Mutations in an antibody Fv designed against Helicobacter acylphosphatase

The starting design was an antibody Fv of 234 residues, modelled with its heavy domain (VH) on a helical face of Helicobacter acylphosphatase and its light domain (VL) reaching a neighbouring strand. Nothing was measured at the bench; all structures and effects on binding were computed.

Target sequence: MIKTLKIKVTGKVQGVGYRKFSKAKADALKITGWSKNLSDGSVEIYAQGDGVHLENFLSLLKTGPIKAQVEDVKFETIADQNFSHFEILE

Starting design: VH: QVQLVQSGAEVKKPGASVKVSCKASGYTYLYFFINWVRQAPRQGLEWMGMILLADDLTRYAQKFKDRVTMTRDTSTSTVYMELSSLRSEDTAVYYCARPGQSLLSPERLEYWGQGTLVTVSS VL: DIVMTQTPLSLSVTPGQPASISCRSSESLQVSEGFTTLYWYLHKPGQPPQLLIYLASNRESGVPDRFSGSGSGTDFTLKISRVEAEDVGVYYCMQNKRFPYTFGGGTKVEIK

Predicted complex (target, then binder):
Amino acid sequence: MIKTLKIKVTGKVQGVGYRKFSKAKADALKITGWSKNLSDGSVEIYAQGDGVHLENFLSLLKTGPIKAQVEDVKFETIADQNFSHFEILE
Amino acid sequence: QVQLVQSGAEVKKPGASVKVSCKASGYTYLYFFINWVRQAPRQGLEWMGMILLADDLTRYAQKFKDRVTMTRDTSTSTVYMELSSLRSEDTAVYYCARPGQSLLSPERLEYWGQGTLVTVSS
Amino acid sequence: DIVMTQTPLSLSVTPGQPASISCRSSESLQVSEGFTTLYWYLHKPGQPPQLLIYLASNRESGVPDRFSGSGSGTDFTLKISRVEAEDVGVYYCMQNKRFPYTFGGGTKVEIK
């Protein structure tokens, strides 16, 4: 079942390869959407895909790349959007 | 049907290492973390860490970081947990576990291996 | 680390009577609205742990409806409406909001 999540990742998550990590894992899990650094130091992610793949994606996001120190991964289900791929936004 | 089968019981001396295997069968999807949880005699459950079967992404509890190594062999759908510099307090039953398929609870440990007793005694 | 505190440490229950187990976390376990990362496990002798309740209040498939979970924030309760002989074991709450994942100290349930 396809779902769309709005995700906020907090901690030491900018400048550590987090968005590259998120894109690599999203592509492997056939997840579309985007990741973006926010001005408050967090990373915002919109992720659309199969529910089981999204479950795995959330687990990967909690771990993060080796240089990251992830404090929280918060999310909510939102209405589906039109995404063709997963991209890194500036 | 998901099934996790662990290697058999081991007896070790202090200072040795132990390597416990956990083979996932009945399912070939590799994008789940295999978690390791142990229970010492008359004590509670303790999370040790986890490894993603699809690639070597690992996370260890700080308590074990310097002594634990988790590895995987995707061709056999098997993960390994190695604990080095064993002490008597490492005597425990070691479990592997993985999450179920719930979208909104990615680390609920739904499937558990049968447990592996590791005894550390001089 | 998030500390999980269970009370009581043990219960001795007459068969057919209710049981109630409390779990308190050192910080809120709420991640988002409707998502509280608190889990209940039953560990029976000679068996691996068994998931009973996920996300504070959802019963895992195959778990009898006499088990229910409630609570939010930092205070959580597992209730067994009518304890049966098969319910004997040690009950653990667990959080996965932050690493390391942590369990409560356990509550032993026995039949008297």
């Amino acid at each position: 079942m396809i779902k769309t999540l709005k995700i906020k990742v907090t901690g030491k998550v900018q400048g550590v390869g987090y968005r590259k990590f998120s894109k690599a894992k999203a592509d492997a899990l056939k997840i579309t959407g985007w990741s973006k650094n926010l001005s408050d130091g967090s990373v915002e992610i919109y992720a659309q895909g199969d529910g089981v793949h999204l479950e795995n994606f959330l687990s990967l996001l909690k771990t993060g790349p080796i240089k990251a120190q992830v404090e929280d991964v918060k999310f909510e289900t939102i209405a589906d959007q039109n995404f063709s791929h997963f991209e890194i936004l500036e | 049907q998901v099934q996790l089968v662990q290697s058999g019981a081991e007896v070790k001396k202090p200072g040795a290492s132990v390597k416990v295997s956990c083979k996932a069968s009945g399912y070939t999807y590799l994008y789940f973390f295999i978690n390791w949880v142990r229970q010492a005699p008359r004590q509670g459950l303790e999370w040790m860490g986890m490894i993603l079967l699809a690639d070597d992404l690992t996370r260890y509890a700080q308590k074990f970081k310097d002594r634990v190594t988790m590895t995987r062999d995707t061709s056999t759908s098997t993960v390994y947990m190695e604990l080095s510099s064993l002490r008597s307090e490492d005597t425990a039953v070691y479990y592997c576990a993985r999450p179920g398929q719930s979208l909104l609870s990615p680390e609920r440990l739904e499937y558990w291996g049968q447990g592996t007793l590791v005894t550390v005694s001089s | 680390d998030i500390v999980m505190t269970q009370t009581p440490l043990s219960l001795s229950v007459t068969p057919g009577q209710p049981a109630s187990i409390s779990c308190r976390s050192s910080e809120s376990l709420q991640v988002s609205e409707g998502f509280t990362t608190l889990y209940w496990y039953l560990h029976k002798p000679g068996q691996p742990p068994q998931l009973l309740i996920y996300l504070a209040s959802n019963r895992e498939s195959g778990v009898p409806d006499r088990f229910s979970g409630s609570g939010s924030g930092t205070d959580f309760t597992l209730k067994i409406s009518r304890v049966e002989a098969e319910d004997v074991g040690v009950y653990y709450c667990m959080q996965n909001k932050r690493f390391p994942y942590t369990f409560g100290g356990g509550t032993k349930v026995e039949i008297k």

Residues are numbered sequentially along each chain, not by an antibody scheme. Binder residues carry VH or VL, and all others belong to the target.

In CDR-H1, VH Y29, Y31 and F32 gathered around target N56, while VH F33 lay against S59, L60 and T63. CDR-H2 added nonpolar contacts and a salt bridge from VH D55 to K25, and CDR-H3 ran along G51, V52, E55 and S59. CDR-L1 met K74 and F75 on the strand, and CDR-L3 spanned K62, T63, E71 and D72. Each new design was made from, and compared with, the best so far, called the incumbent.

VH L104V with VL K97N scored below the starting design. VH L104 had made no consistent target contact, and VL K97 had only grazed E71 and D72. The variant could not be placed reliably on the target, and these sparse contacts did not explain the result.

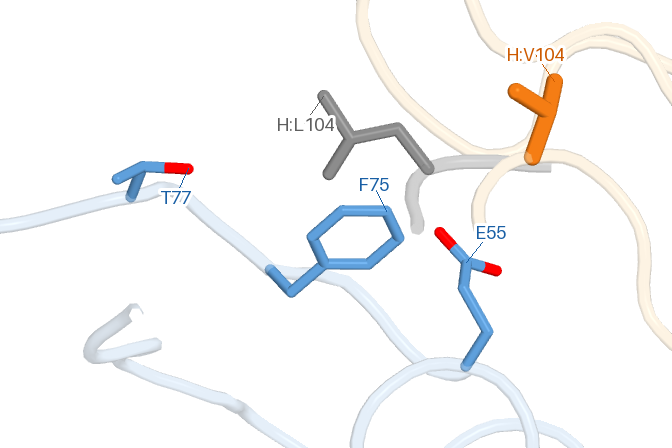
VH L104V near target E55, F75 and T77, with the old side chain gray, the new one orange and target residues blue. The close-ups each come from a single predicted structure, whose polar contacts are dashed; the description keeps to bonds found in a majority of the models.

The pair VH Y31D and VH F32Y was computed to be unfavorable. VH Y31 had rested against A28, L29 and N56, and VH F32 against N56. No dependable binding geometry emerged. Aspartate probably covered the nonpolar A28 and L29 less well than a ring, although either mutation could have been responsible.

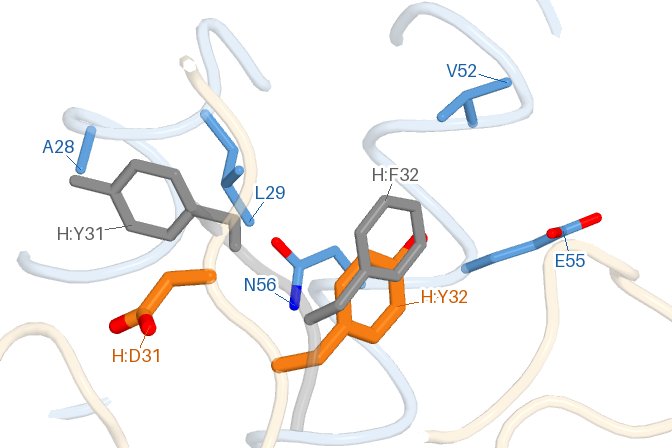
VH Y31D and VH F32Y beside target A28, L29 and N56.

Combining VH E107G with VL K97F gave a poorer predicted binder. Glycine removed the side chain that had hydrogen-bonded to S59, and phenylalanine removed a positive charge near the acidic E71 and D72. Either loss may have mattered, but the new contacts remained uncertain.

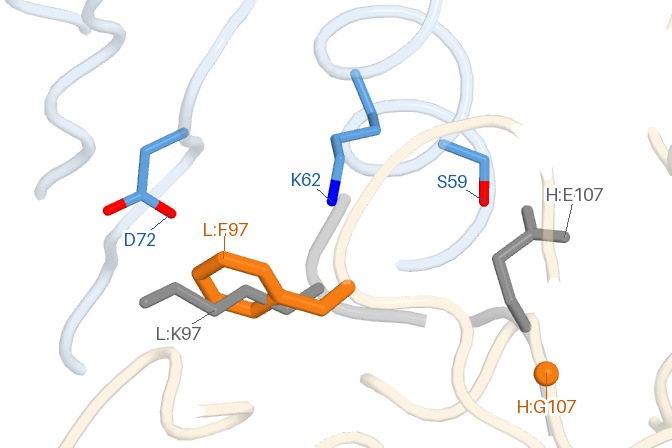
VL K97F and VH E107G with target S59, K62 and D72.

VL F35L alone was expected to hurt binding. The phenylalanine had lain against target F75, whereas the leucine variant had no well-defined placement. Because leucine is also hydrophobic, the result suggested that this contact depended on the reach or flat face of an aromatic ring.

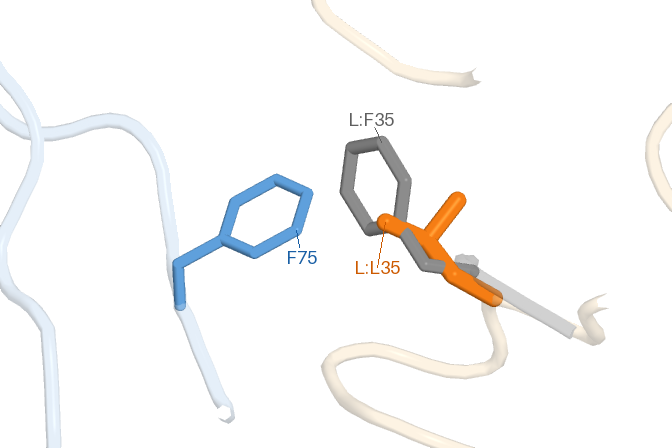
VL F35L beside target F75.

A design carrying VH F32E and VL V31D was predicted to bind more weakly. The original side chains had touched N56 and K74, respectively. The new complex was too uncertain to interpret, but both mutations put charge at packing positions, where stripping water from a carboxylate can be costly.

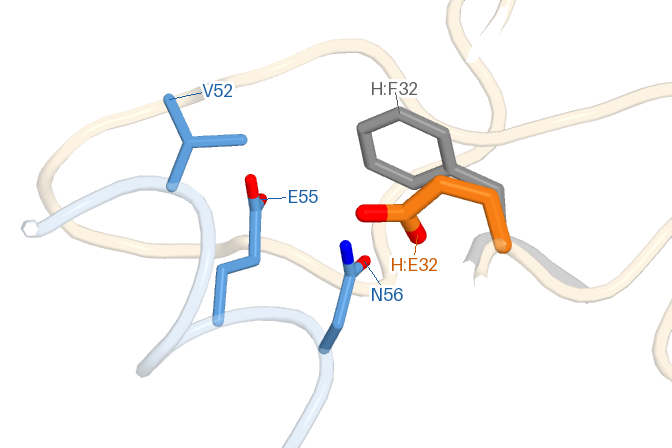
VH F32E overlaid on the earlier design's pose, near target V52, E55 and N56.

VH L52P scored below the incumbent. The leucine had made a hydrophobic contact with L60, and no reliable arrangement was found with proline. Proline is shorter and restricts the backbone, so it may have lost that contact, distorted CDR-H2, or both.

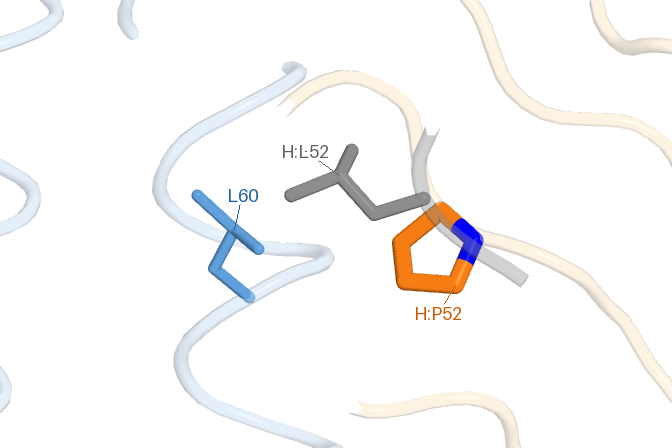
VH L52P beside target L60.

Together, VH E107G and VL R98K were computed to be unfavorable. VL R98 had formed both a salt bridge with D72 and a hydrogen bond to the E71 backbone. Lysine keeps the charge but lacks the broad guanidinium group suited to holding two partners. With the geometry unresolved and the VH E107 side chain also removed from S59, the cause could not be assigned.

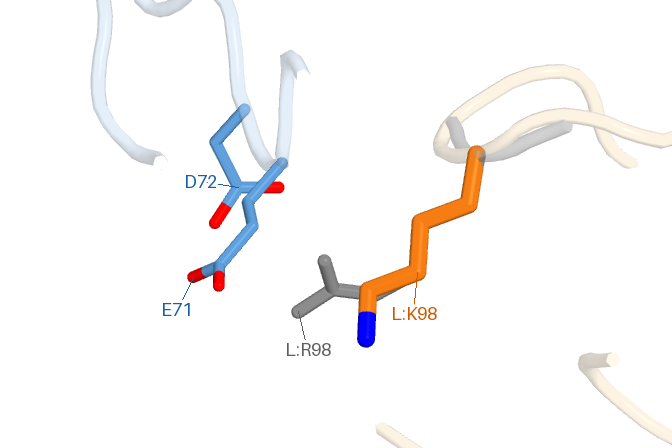
VL R98K overlaid on the earlier design's pose, near target E71 and D72.

VH M50S with VL R98L made a poorer predicted binder. VH M50 had only brushed T63, while VL R98 had made polar bonds to E71 and D72 that a leucine side chain cannot form. Their loss was a plausible cause, though it was not isolated and the variant's position was unclear.

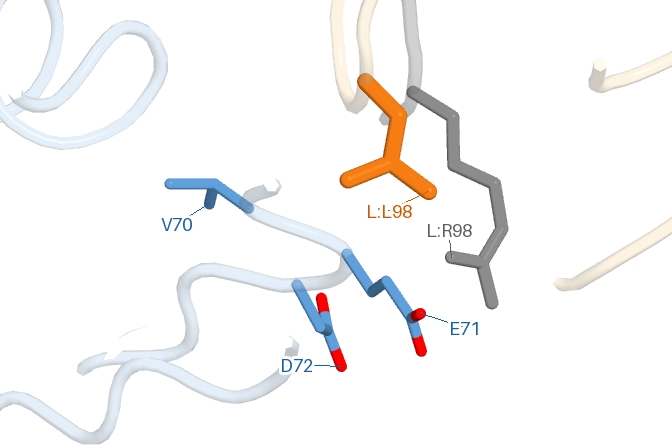
VL R98L near target V70, E71 and D72.

On its own, VL V31D was predicted to bind far more weakly. Valine had packed against K74, and although an aspartate might seem a natural partner for lysine, no credible complex resulted. The site appeared to favor nonpolar packing over an opposite charge. Why the penalty had been smaller alongside VH F32E was not evident.

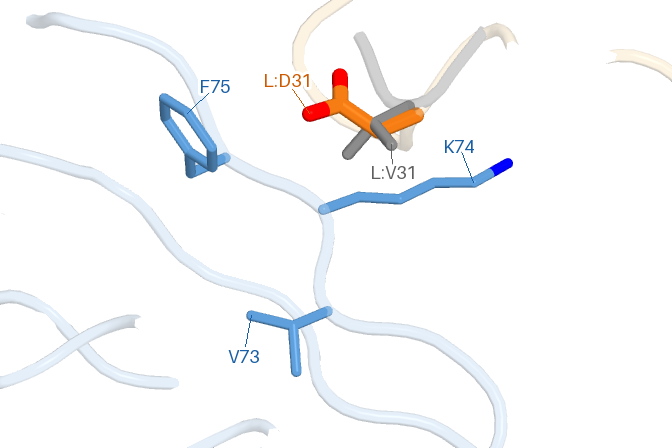
VL V31D overlaid on the earlier design's pose, near target V73, K74 and F75.

VH T58Y with VH R59W scored about level with the starting design, which remained the incumbent. Both original residues had skimmed T63, and VH R59 also K62. Neither aromatic replacement made a lasting contact, so the extra bulk apparently added nothing to the interface.

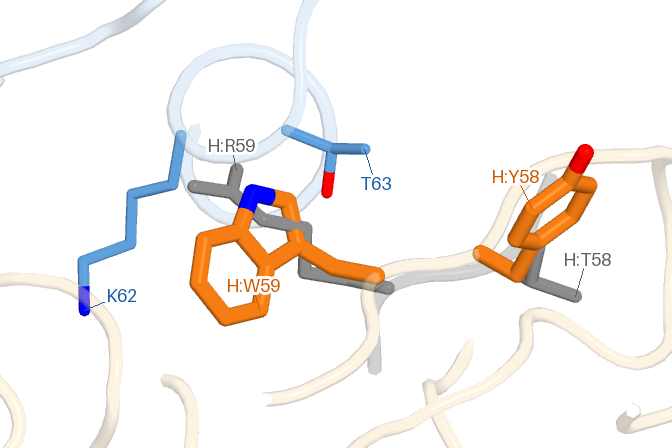
VH R59W and VH T58Y near target K62 and T63.

VH P106G was predicted to bind far more tightly and became the incumbent. Proline had simply rested against E55, whereas glycine hydrogen-bonded to it through the backbone. VH S105 and VH E107 gained backbone hydrogen bonds to E55 too, the latter also packing against it, while the bond from VH S102 was lost. Proline has no backbone NH, so replacing it probably both supplied a donor and freed CDR-H3 to curl around the glutamate.

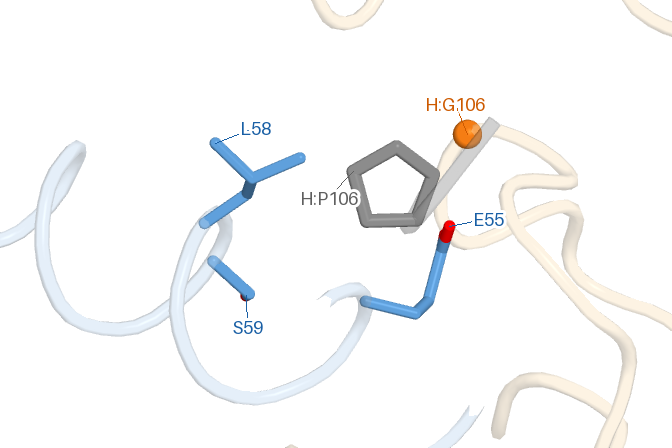
VH P106G with target E55, L58 and S59.

On this background, VH F33Y was expected to hurt binding. Tyrosine kept the packing against S59 and L60 and added a hydrogen bond to T63. Elsewhere, VL V31 lost a backbone-to-backbone hydrogen bond with F75, although a like-charge approach of VL E27 to D72 also disappeared. Accommodating the hydroxyl may have shifted the Fv at the expense of its hold on the strand.

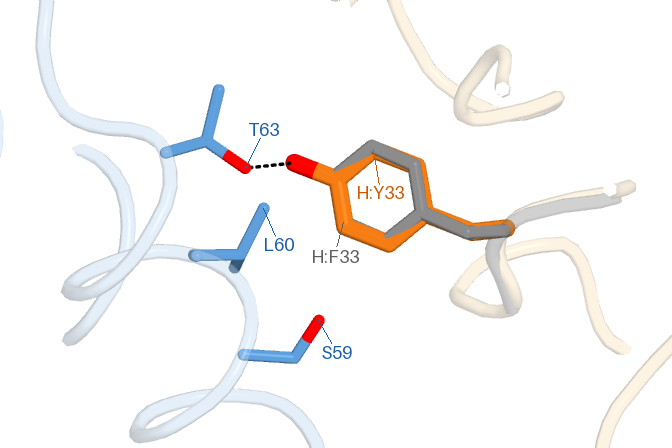
VH F33Y with target S59, L60 and T63.

VH Y29W with VH L103E gave a better predicted binder, and both were carried forward. Tryptophan retained the contact with H53 and the hydrogen bond to N56, and also reached target L29. Where leucine had touched only G51, glutamate lay against M1, G51 and V52 and hydrogen-bonded to the M1 backbone. VH S105 gained a further hydrogen bond to E55. These additions seemingly outweighed placing the new glutamate near the acidic D50, but neither mutation could be credited alone.

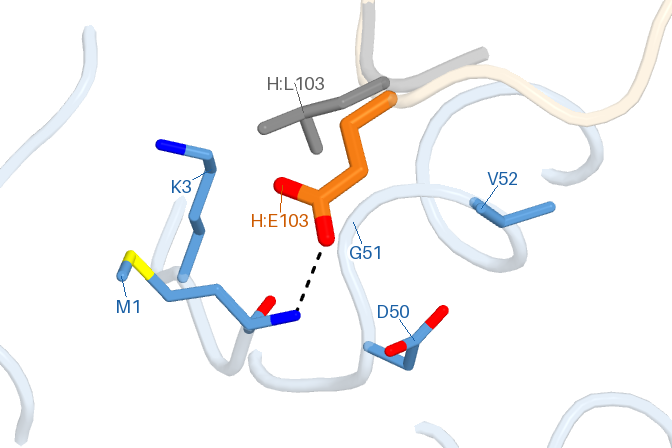
VH L103E among target M1, K3, D50, G51 and V52.

The combination of VH L52G and VL F35L scored far below the incumbent. The original residues had packed against L60 and F75, respectively, and the variant found no convincing placement. VL F35L had already been unfavorable alone, and removing a second hydrophobic contact may have compounded the loss, though the backgrounds differed.

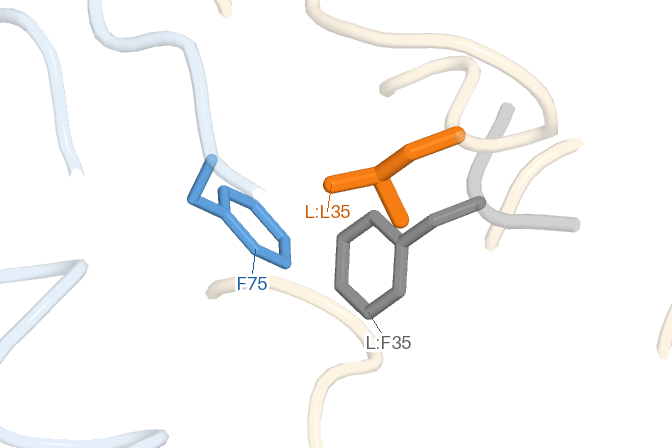
VL F35L next to target F75.

VH W29N with VL F99I was computed to be favorable, making this design the incumbent. Asparagine gave up the packing against target L29 and H53 but kept the hydrogen bond to N56, suggesting that a large ring was dispensable there. Isoleucine touched K62 and T63, where phenylalanine had by then reached only K62. VH F32 gained contact with V52 and N56, and VH R59 with T63, while VH L52 left L60 and VH L57 left F21. The benefit may have come from this broader resettling and could not be divided between the mutations.

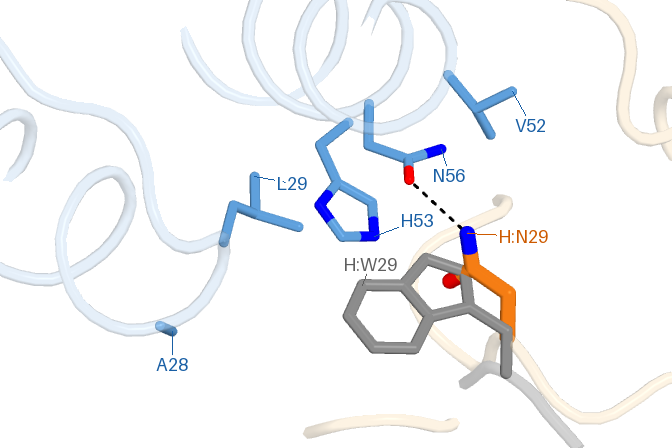
VH W29N near target L29, H53 and N56.

VH E107G by itself left predicted binding about unchanged and was not kept. Glycine preserved the backbone hydrogen bond to E55 but lost the packing against E55 and S59 and the hydrogen bond to S59. Relief of charge repulsion with E55 may have compensated, as may the return of VH L52 to L60 and VH L57 to F21. This hinted that the partner mutations mattered in the earlier VH E107G pairs, although those had a different CDR-H3.

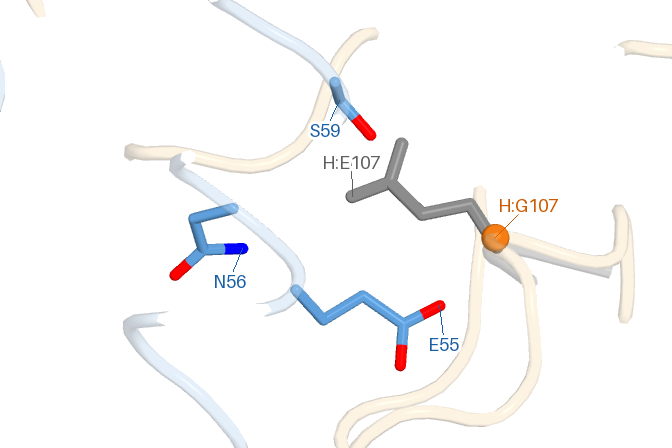
VH E107G with target E55, N56 and S59.

Pairing VH F32Y with VL S32F produced a much poorer predicted binder. VH F32 had sat against V52 and N56, and VL S32 had lain against F75 and hydrogen-bonded to its backbone. No trustworthy complex was obtained. Phenylalanine lacks the serine hydroxyl and may have crowded the strand, but VH F32Y, never tried alone, could also have contributed.

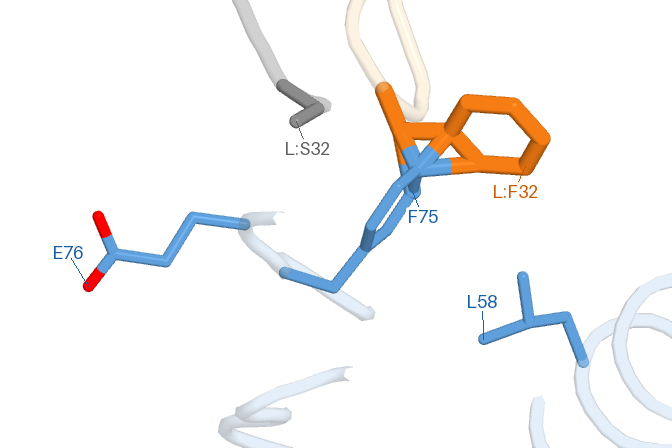
VL S32F near target L58, F75 and E76.

VH G106Y with VL K97L was predicted to bind more weakly. Tyrosine kept the backbone hydrogen bond to E55 and added packing against L58 and F75, and VH E107 gained a salt bridge with K62. However, VL K97 had formed a salt bridge with D72 in the incumbent, despite lying near the positive K74, and leucine only grazed K62 and D72. VH F32 also lost contact with N56, and VH L104 with K3 and L54. The losses presumably outweighed the gains, with neither mutation isolated.

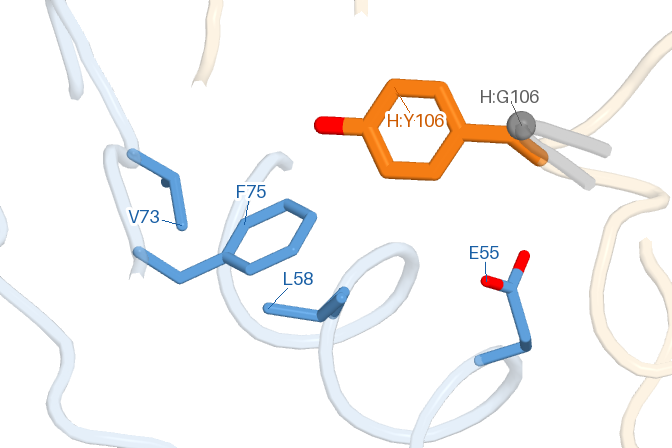
VH G106Y with target E55, L58, V73 and F75.

The best design overall carried VH Y29N, VH L103E, VH P106G and VL F99I relative to the start. It was predicted to bind far more tightly than the starting design, and its interface was modelled with confidence.

Final design: VH: QVQLVQSGAEVKKPGASVKVSCKASGYTNLYFFINWVRQAPRQGLEWMGMILLADDLTRYAQKFKDRVTMTRDTSTSTVYMELSSLRSEDTAVYYCARPGQSELSGERLEYWGQGTLVTVSS VL: DIVMTQTPLSLSVTPGQPASISCRSSESLQVSEGFTTLYWYLHKPGQPPQLLIYLASNRESGVPDRFSGSGSGTDFTLKISRVEAEDVGVYYCMQNKRIPYTFGGGTKVEIK

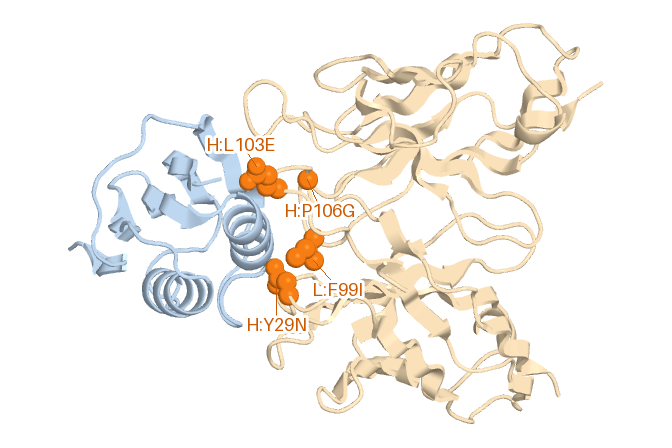
The whole final complex, with the target pale blue, the binder pale orange and side chains that differ from the start as orange spheres.

Taken together, the predictions favored a CDR-H3 that surrounded target E55 with backbone hydrogen bonds from VH residues 104 to 107. Glycine in place of proline at VH 106 gave the only large gain, whereas the VH E107 side chain was dispensable in the final background. On the helices, the favored design kept aromatic rings at VH 31, 32 and 33, a hydrogen-bonding side chain at VH 29 for N56, and an acid at VH 55 for K25. Glutamate at VH 103 and isoleucine at VL 99 were favored only as members of pairs.

Along the strand, the predictions favored a small nonpolar residue at VL 31 and an aromatic ring at VL 35, around K74 and F75. Paired mutations gave weaker support for a small polar residue at VL 32 and for lysine and arginine at VL 97 and 98, facing D72. The predictions argued against acids at VH 31, VH 32 and especially VL 31, proline or glycine at VH 52, and tyrosine at VH 33. An added hydrogen bond or a larger side chain did not ensure better predicted binding when contacts elsewhere were lost.